The target was a bacterial DUF4258 domain-containing protein.

Target sequence: MKNYQHFHEKIIELAKKHILYTPHAIRQMNSEKRMITTNDVEKVISGGRIIEDYPDDKRGHSCLMHAEINERHIHIVCAPKDNYVAIITAYVPDKEIWSNNFNTRIKK

Starting nanobody, numbered sequentially along the chain: QVQLVESGGGLVQPGRSLRLSCAASGYTIGYYGMAWYRQAPGKQRELVASIFIFDSTDYADSVKGRFTISRDNGKNTVYLQMNSLKPEDTAVYYCNVLSGNYWGQGTQVTVSS

In silico complex, binder last:
């Protein structure tokens, strides 16, 4: 099991400075009957877990985070930048793609 | 190296208040979501209150309006203010880091007439 503690702390420290949302993230957060709020994203950042790491992402080192917030599971993809955290996307994970705990992908 | 130490528990009459503290060492709690859990004898551990970045909070329905979670990042300490205590609040109370697997030893709260 990888230890993401240092990377996670970097993300949180930068989120305290500034969180910026891509247009794609805003569309995803607003496009469903179940609105994902900026407050939900903030709770996932500080109280969730990094479940996938993308060090070679062309948009910079990013990760997938998961938390259960108010009886629903939320995934976010985010990347720490110089002075902020970029929220690349946020969504409610699909039961057909993710395991029952939403931490691992279902094997094909 | 991470330690969480709960304190402030005790025996109190119904309707009274207690304030629990959770002091952290080897860990900077201001980065993470923190929580209080409780476990009564013969029952599973249950989430009581959580505090997140920017000090947003969540509470179990059974304690809403009576309990308040807070923290002092300068003292690296999380608090649980418990008002209007009821016998059903009797439990060992544990502090926890939500993103990790770090638990304190617990502090006993007993509410009885």
């Amino acid at each position: 099991m990888k230890n993401y503690q240092h990377f996670h702390e970097k993300i949180i420290e930068l989120a305290k400075k500034h969180i910026l949302y891509t247009p794609h993230a805003i569309r995803q957060m607003n496009s469903e009957k179940r609105m994902i709020t900026t407050n939900d994203v903030e709770k996932v950042i500080s109280g969730g877990r990094i479940i996938e790491d993308y060090p070679d992402d062309k948009r910079g080192h990013s990760c997938l985070m998961h938390a259960e917030i108010n009886e629903r599971h939320i995934h976010i993809v985010c990347a720490p930048k110089d002075n902020y955290v970029a929220i690349i996307t946020a969504y409610v994970p699909d039961k057909e793609i993710w395991s029952n705990n939403f931490n691992t992908r279902i094997k094909k | 190296q991470v330690q969480l130490v709960e304190s402030g528990g005790g025996l109190v009459q119904p309707g009274r208040s207690l304030r629990l503290s959770c002091a952290a060492s080897g860990y900077t709690i201001g980065y993470y979501g923190m929580a209080w859990y409780r476990q009564a004898p013969g029952k599973q551990r249950e989430l009581v209150a959580s505090i997140f970045i920017f000090d947003s909070t969540d509470y179990a329905d059974s304690v809403k309006g009576r309990f308040t979670i807070s923290r002092d990042n300068g003292k690296n300490t999380v608090y649980l203010q418990m008002n209007s205590l009821k016998p059903e609040d009797t439990a060992v109370y544990y502090c926890n880091v939500l993103s990790g697997n770090y638990w304190g030893q617990g502090t006993q709260v007993t509410v009885s007439s």

All structures and effects on binding described here were predicted by computer, not measured.

## Candidate 1

Y31F, Y32R, F52I and S99N together were classed as strongly affinity-reducing in the prediction. In the starting design, binder residues Y31 and Y32 in CDR1 lay against the target's I12, F52 in CDR2 covered target K43 and G47, and S99 in CDR3 hydrogen-bonded to the target backbone. The candidate had no reliable placement, so no single substitution could be blamed.

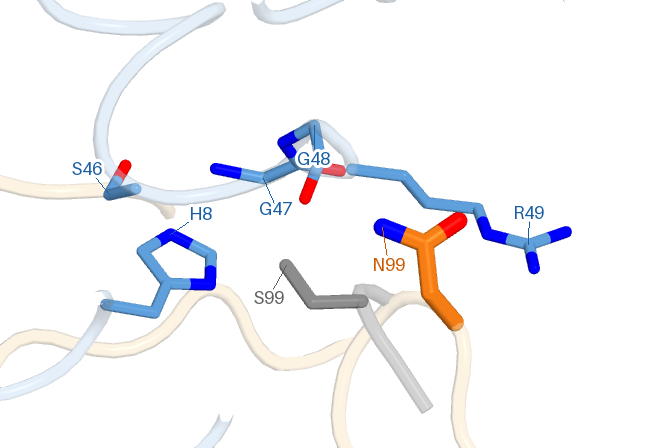
S99N overlaid on the earlier pose near target S46, G47 and G48, with the old side chain gray, the new one orange and target residues blue. Throughout, dashed lines are the polar contacts of just the one model drawn; the text counts only contacts that most of the models share.

## Candidate 2

T57R with Y102D was predicted to destabilize the complex severely. T57 in CDR2 had only grazed the target's K43, and Y102 in CDR3 its Q5. Such faint contacts did not explain why the binding position became uncertain.

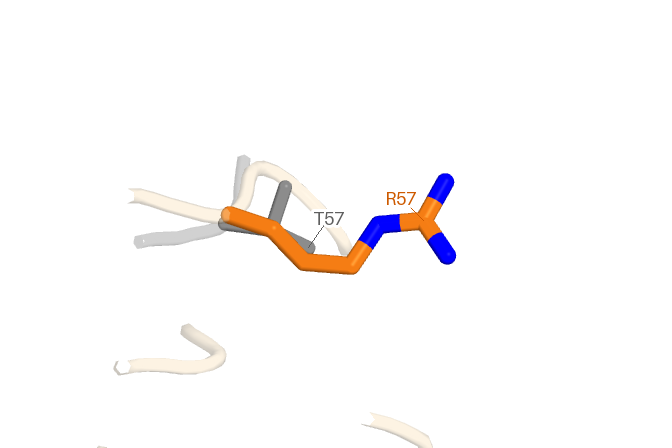
T57R, with no target residue close enough to draw.

## Candidate 3

The predicted affinity conferred by Y32V trailed far behind that of the starting design. The tyrosine had rested on the target's helical E9 and I12 and hydrogen-bonded to E9. Valine is shorter and has no hydroxyl, which probably explained why no convincing complex emerged.

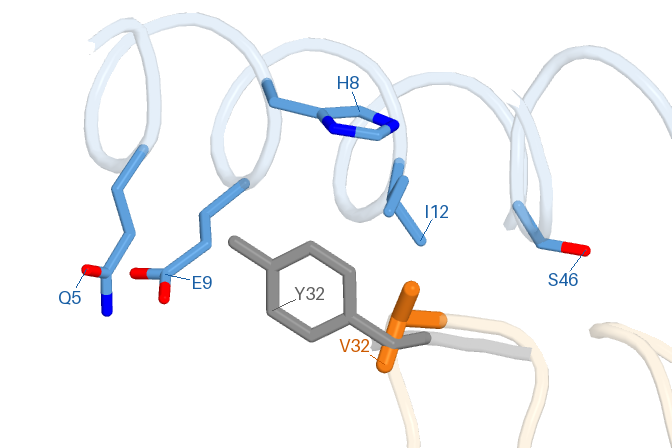
Y32V overlaid on the earlier pose near target H8, E9 and I12.

## Candidate 4

With Y31K and L98Q, the modelled association seemed to deteriorate sharply. Y31 had covered target I12 and E13, while L98 in CDR3 had leaned on target G47. Both replacements were more polar, but without a dependable structure their effects could not be separated.

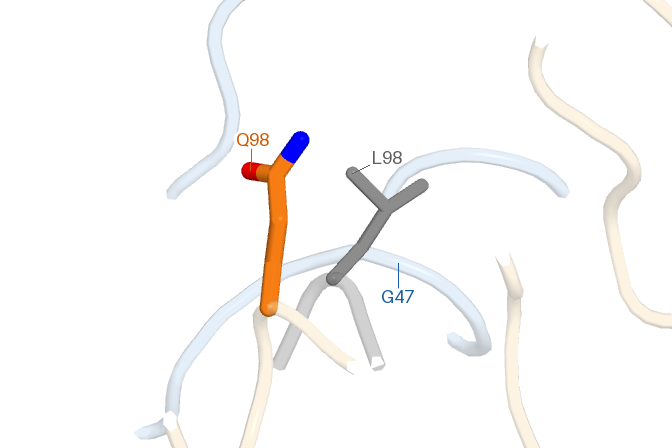
L98Q overlaid on the earlier pose beside target G47.

## Candidate 5

F52Y and S99D were tried next, and predicted binding dropped steeply, leaving the placement unresolved. The first added a hydroxyl to the ring over target K43 and G47. The second replaced a serine that bonded to the backbone of target S46 and G48 with a charged group that normally cannot donate a hydrogen bond.

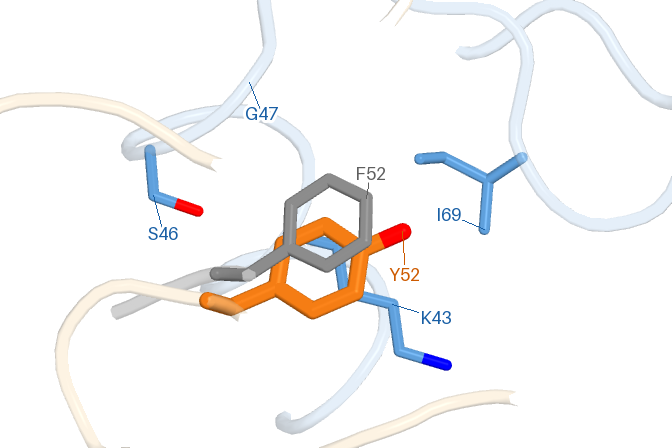
F52Y beside target K43, G47 and I69.

## Candidate 6

Against this target, Y31V, Y32F, F54W and D58P made for a much worse predicted binder. They altered both CDR1 tyrosines, enlarged the CDR2 ring that lay on target K16 and E42, and removed D58's salt bridge to target K43. No trustworthy complex was left to show which mattered.

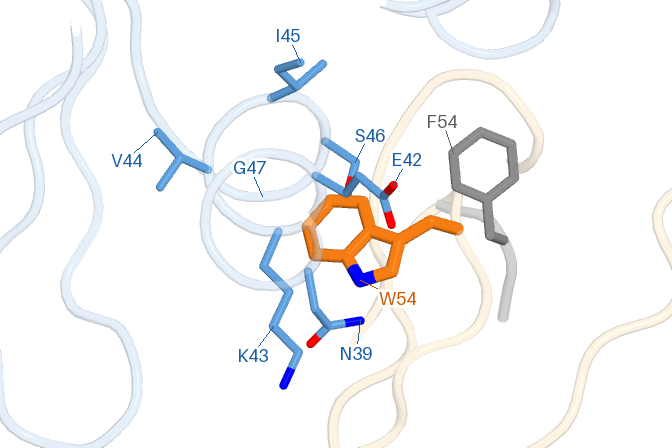
F54W overlaid on the earlier pose near target N39, E42 and K43.

## Candidate 7

The pair Y31I and F54I was computed to be strongly affinity-reducing. Branched side chains replaced the flat rings on target I12 and E13 and on target K16 and E42. The nanobody found no clear position, hinting that hydrophobicity alone was not enough at one or both sites.

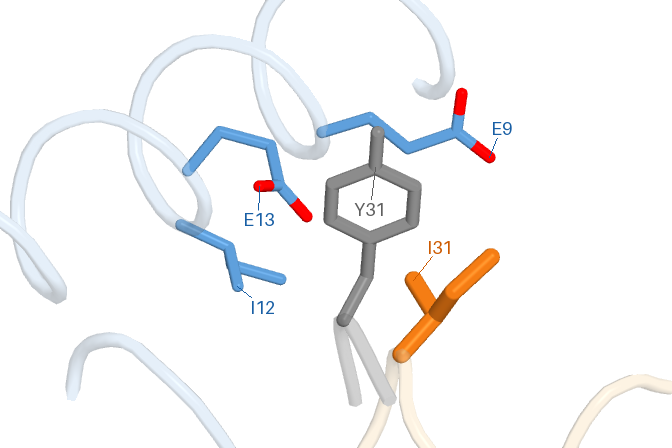
Y31I beside target E9, I12 and E13.

## Candidate 8

Y31F with F52E greatly destabilized the predicted complex. Position 31 kept a ring for the target's I12, while position 52 traded one for a negative charge. The nearby target K43 might have welcomed a glutamate, yet the pair gave no credible binding arrangement.

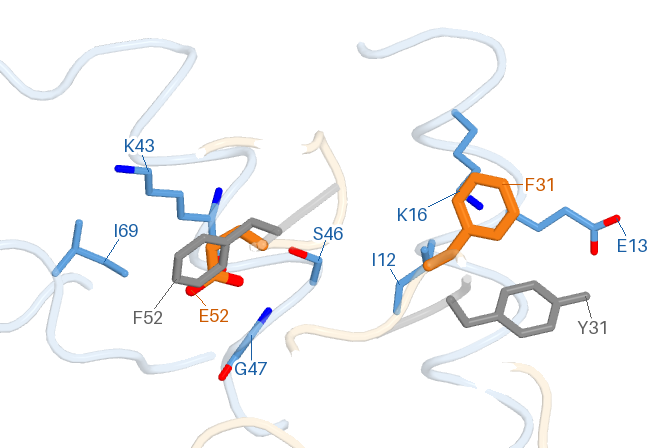
Y31F and F52E overlaid on the earlier pose near target I12, E13, K43 and G47.

## Candidate 9

The predicted affinity conferred by F52Y alone exceeded that of the starting design. Tyrosine kept the contacts with target K43 and G47 and also reached I69 on a target strand, so its extra length probably helped. This also pointed to S99D as the damaging substitution in candidate 5. F52Y was carried forward in the best design so far.

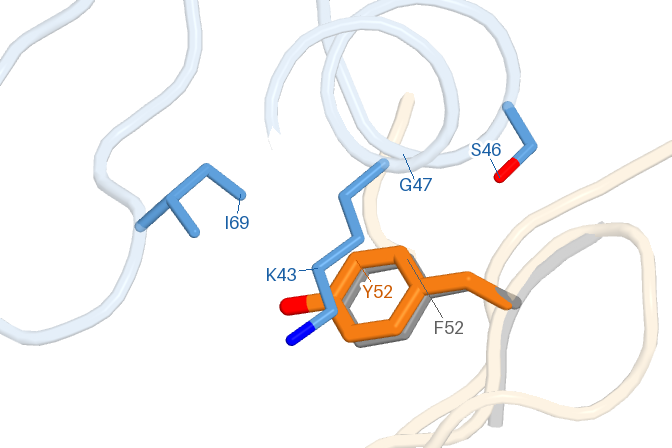
F52Y with target K43, S46, G47 and I69.

## Candidate 10

With G33A and S99A, the modelled association seemed to weaken drastically. G33 in CDR1 had formed a backbone-to-backbone hydrogen bond with target S46, which alanine could in principle keep. Alanine at 99, however, had no hydroxyl to offer the backbone of target S46 and G48. That was a plausible cause, though the structure was too uncertain to confirm it.

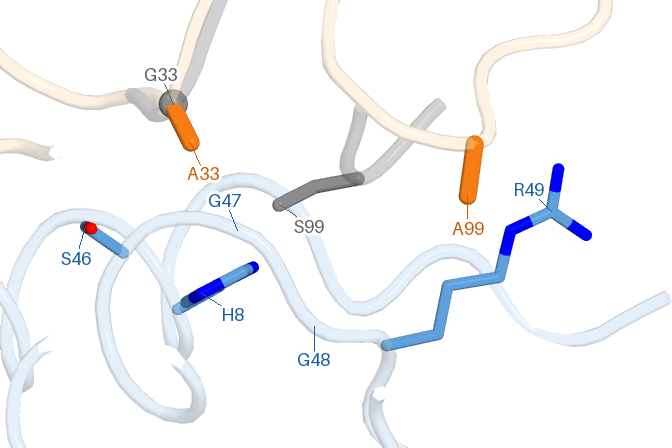
S99A and G33A overlaid on the earlier pose near target S46, G47 and G48.

## Candidate 11

When Y31T was tried, predicted binding dropped. In the best design so far, the tyrosine spanned target E9, I12 and E13, whereas threonine reached only E9. Binder I53 picked up target I12 but lost its contact with E42 and its backbone bond to S46, and binder Y32 lost its bond to target E9. Shrinking the side chain apparently unsettled its neighbours.

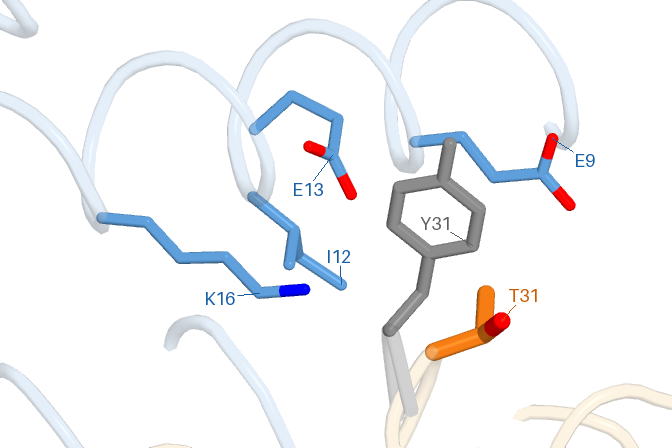
Y31T beside target E9, I12, E13 and K16.

## Candidate 12

T57Y and S99Y made for a far poorer predicted binder, with no well-defined placement. T57 had merely brushed target K43, while S99 sat against the target backbone at S46 and G48. Tyrosine retains a hydroxyl but holds it much farther out, so it may not have fitted there.

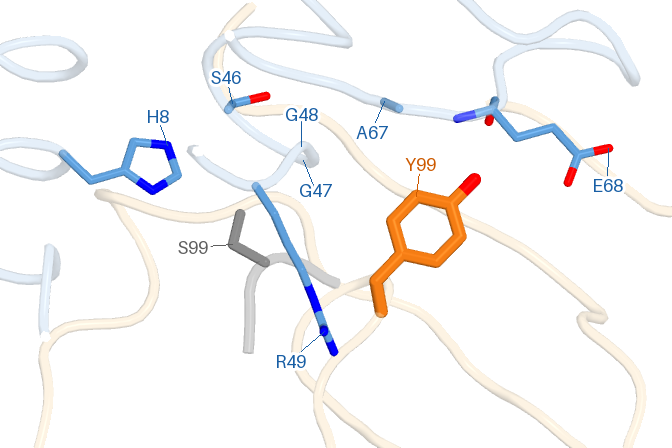
S99Y overlaid on the earlier pose near target H8, S46, G48 and R49.

## Candidate 13

I29V, Y31T, I53L and L98K were together classed as affinity-enhancing in the prediction. Position 29 in CDR1 had no lasting target contact before or after, T31 again touched only target E9, and K98 lay on target G47 as leucine had. L53 in CDR2 kept its contact with target K16 and its backbone bond to S46, but gave up its packing against A15, E42 and S46.

Binder S56 gained a hydrogen bond to target N39, which may have helped, although the contacts did not clearly explain the gain. Y31T had been unfavorable alone, so its company evidently mattered. All four substitutions were carried forward.

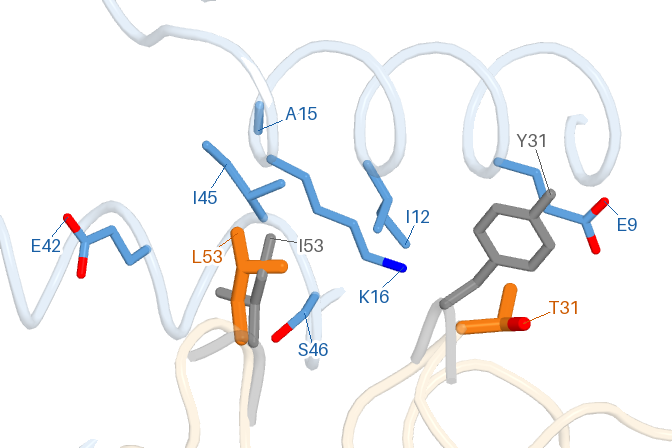
I53L and Y31T near target E9, I12, K16, E42 and S46.

## Candidate 14

G33A with G100P was predicted to stabilize the complex further. A33 kept the backbone bond to target S46 and now also nestled against that residue. Position 100 in CDR3, previously without a stable contact, skimmed target Q5, and binder Y32 gained a hydrogen bond to the Q5 backbone.

Replacing glycines can stiffen loops, which may have contributed, but neither substitution was tested alone. Both were kept, and G33A's acceptance here cast more suspicion on S99A in candidate 10.

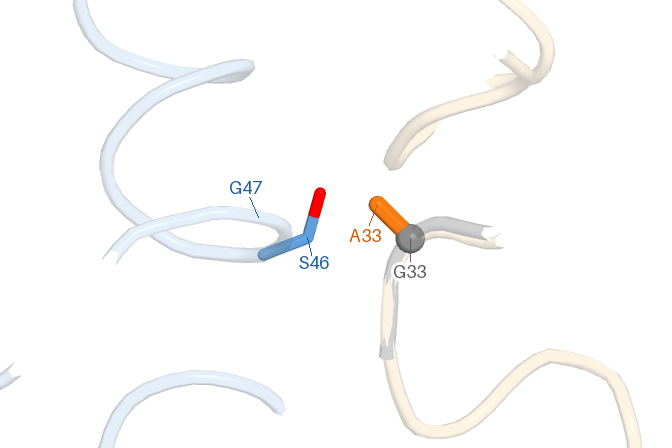
G33A beside target S46 and G47.

## Candidate 15

The predicted affinity conferred by Y32L fell far short of the best design so far. Leucine still touched target H8 and I12, but lost the contact with E9 and the hydrogen bonds to E9 and the Q5 backbone. As with valine earlier, a purely hydrophobic side chain seemed unable to replace a ring with a polar tip.

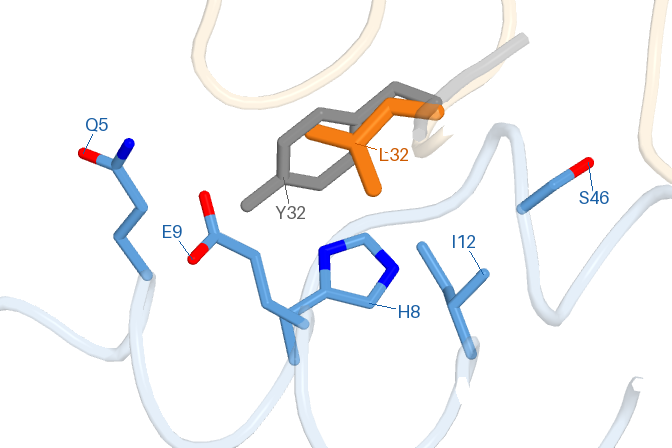
Y32L among target Q5, H8, E9 and I12.

## Candidate 16

With A33F, the modelled association seemed to deteriorate badly. Phenylalanine touched target S46 and G47 but lost the backbone bond to S46, and CDR1 rearranged. Binder V29 met target E9, and Y32 left the target's Q5 backbone and bonded to E13. Binder T31 lost target E9, and G30 lost its backbone bond to target K16. A space that accepted a methyl group was probably too tight for a ring.

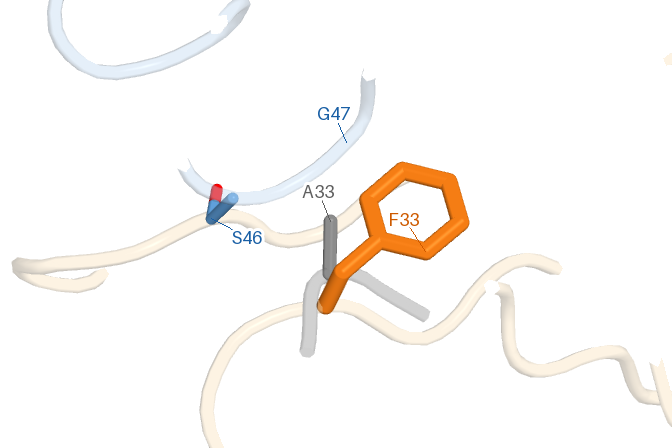
A33F beside target S46 and G47.

## Candidate 17

Y102Q was tried, and binding dropped in the model. By this stage, binder Y102 was hydrogen-bonding to target Q5, whereas glutamine held no persistent contact. Binder T31 gained a contact with target I12, but Y32 lost its bond to E9. Glutamine can form hydrogen bonds too, so tyrosine's reach and rigidity probably mattered.

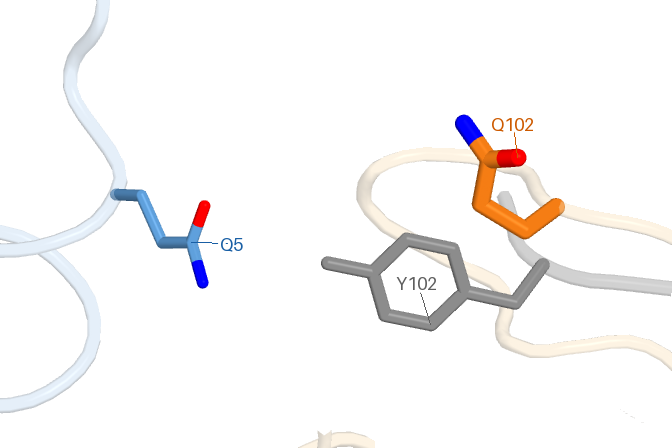
Y102Q near target Q5.

## Candidate 18

Against the target, D58Y made for a much weaker predicted binder. The aspartate in CDR2 had rested against target K43 and formed a salt bridge with it. Bulky, uncharged tyrosine could not supply that pairing, a likely reason the nanobody no longer had a clear position.

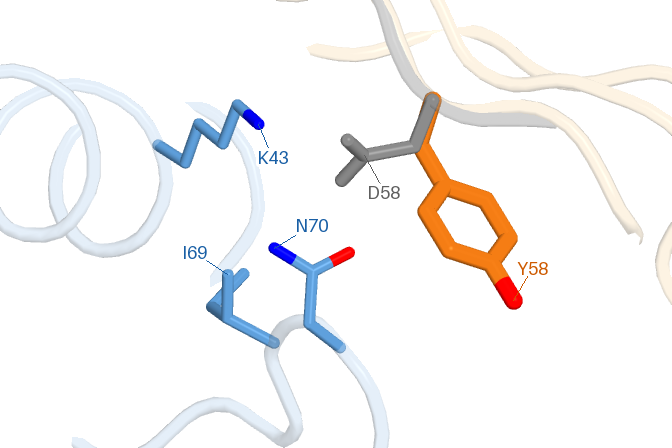
D58Y overlaid on the earlier pose near target K43, I69 and N70.

## What this target wants

The best design overall was candidate 14, carrying I29V, Y31T, G33A, F52Y, I53L, L98K and G100P. It had a confidently modelled interface and was predicted to bind far better than the start.

Final sequence: QVQLVESGGGLVQPGRSLRLSCAASGYTVGTYAMAWYRQAPGKQRELVASIYLFDSTDYADSVKGRFTISRDNGKNTVYLQMNSLKPEDTAVYYCNVKSPNYWGQGTQVTVSS

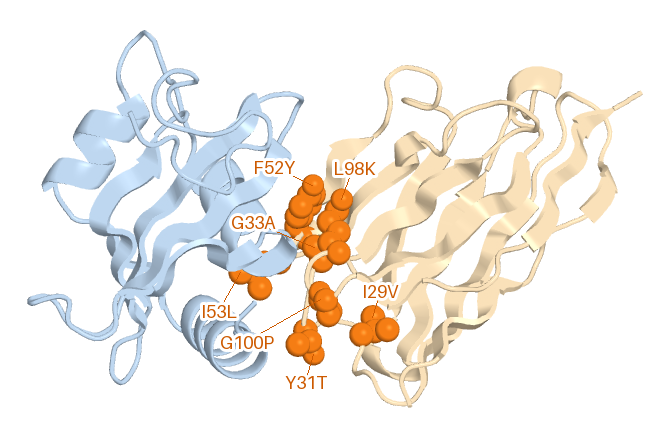
The final complex, with the target pale blue, the binder pale orange and side chains that differ from the start as orange spheres.

The predictions favored a binder that fitted closely around target S46, G47 and G48. That meant a small residue at 33, a backbone bond from 53, and serine at 99, where every candidate with a replacement fared much worse, although each carried other substitutions too. Beside target K43, they favored tyrosine at 52, reaching to I69, and a negatively charged aspartate at 58.

Along the target helix from Q5 to K16, the predictions favored tyrosines at 32 and 102 for their reach and hydrogen bonding. F54 covered target K16 and E42, and S56 bonded to target N39, though neither was changed on its own. Threonine at 31 succeeded only alongside other substitutions. The clearest things to avoid were aliphatic side chains at 32, bulk at 33, aspartate at 99, and giving up the salt bridge at 58.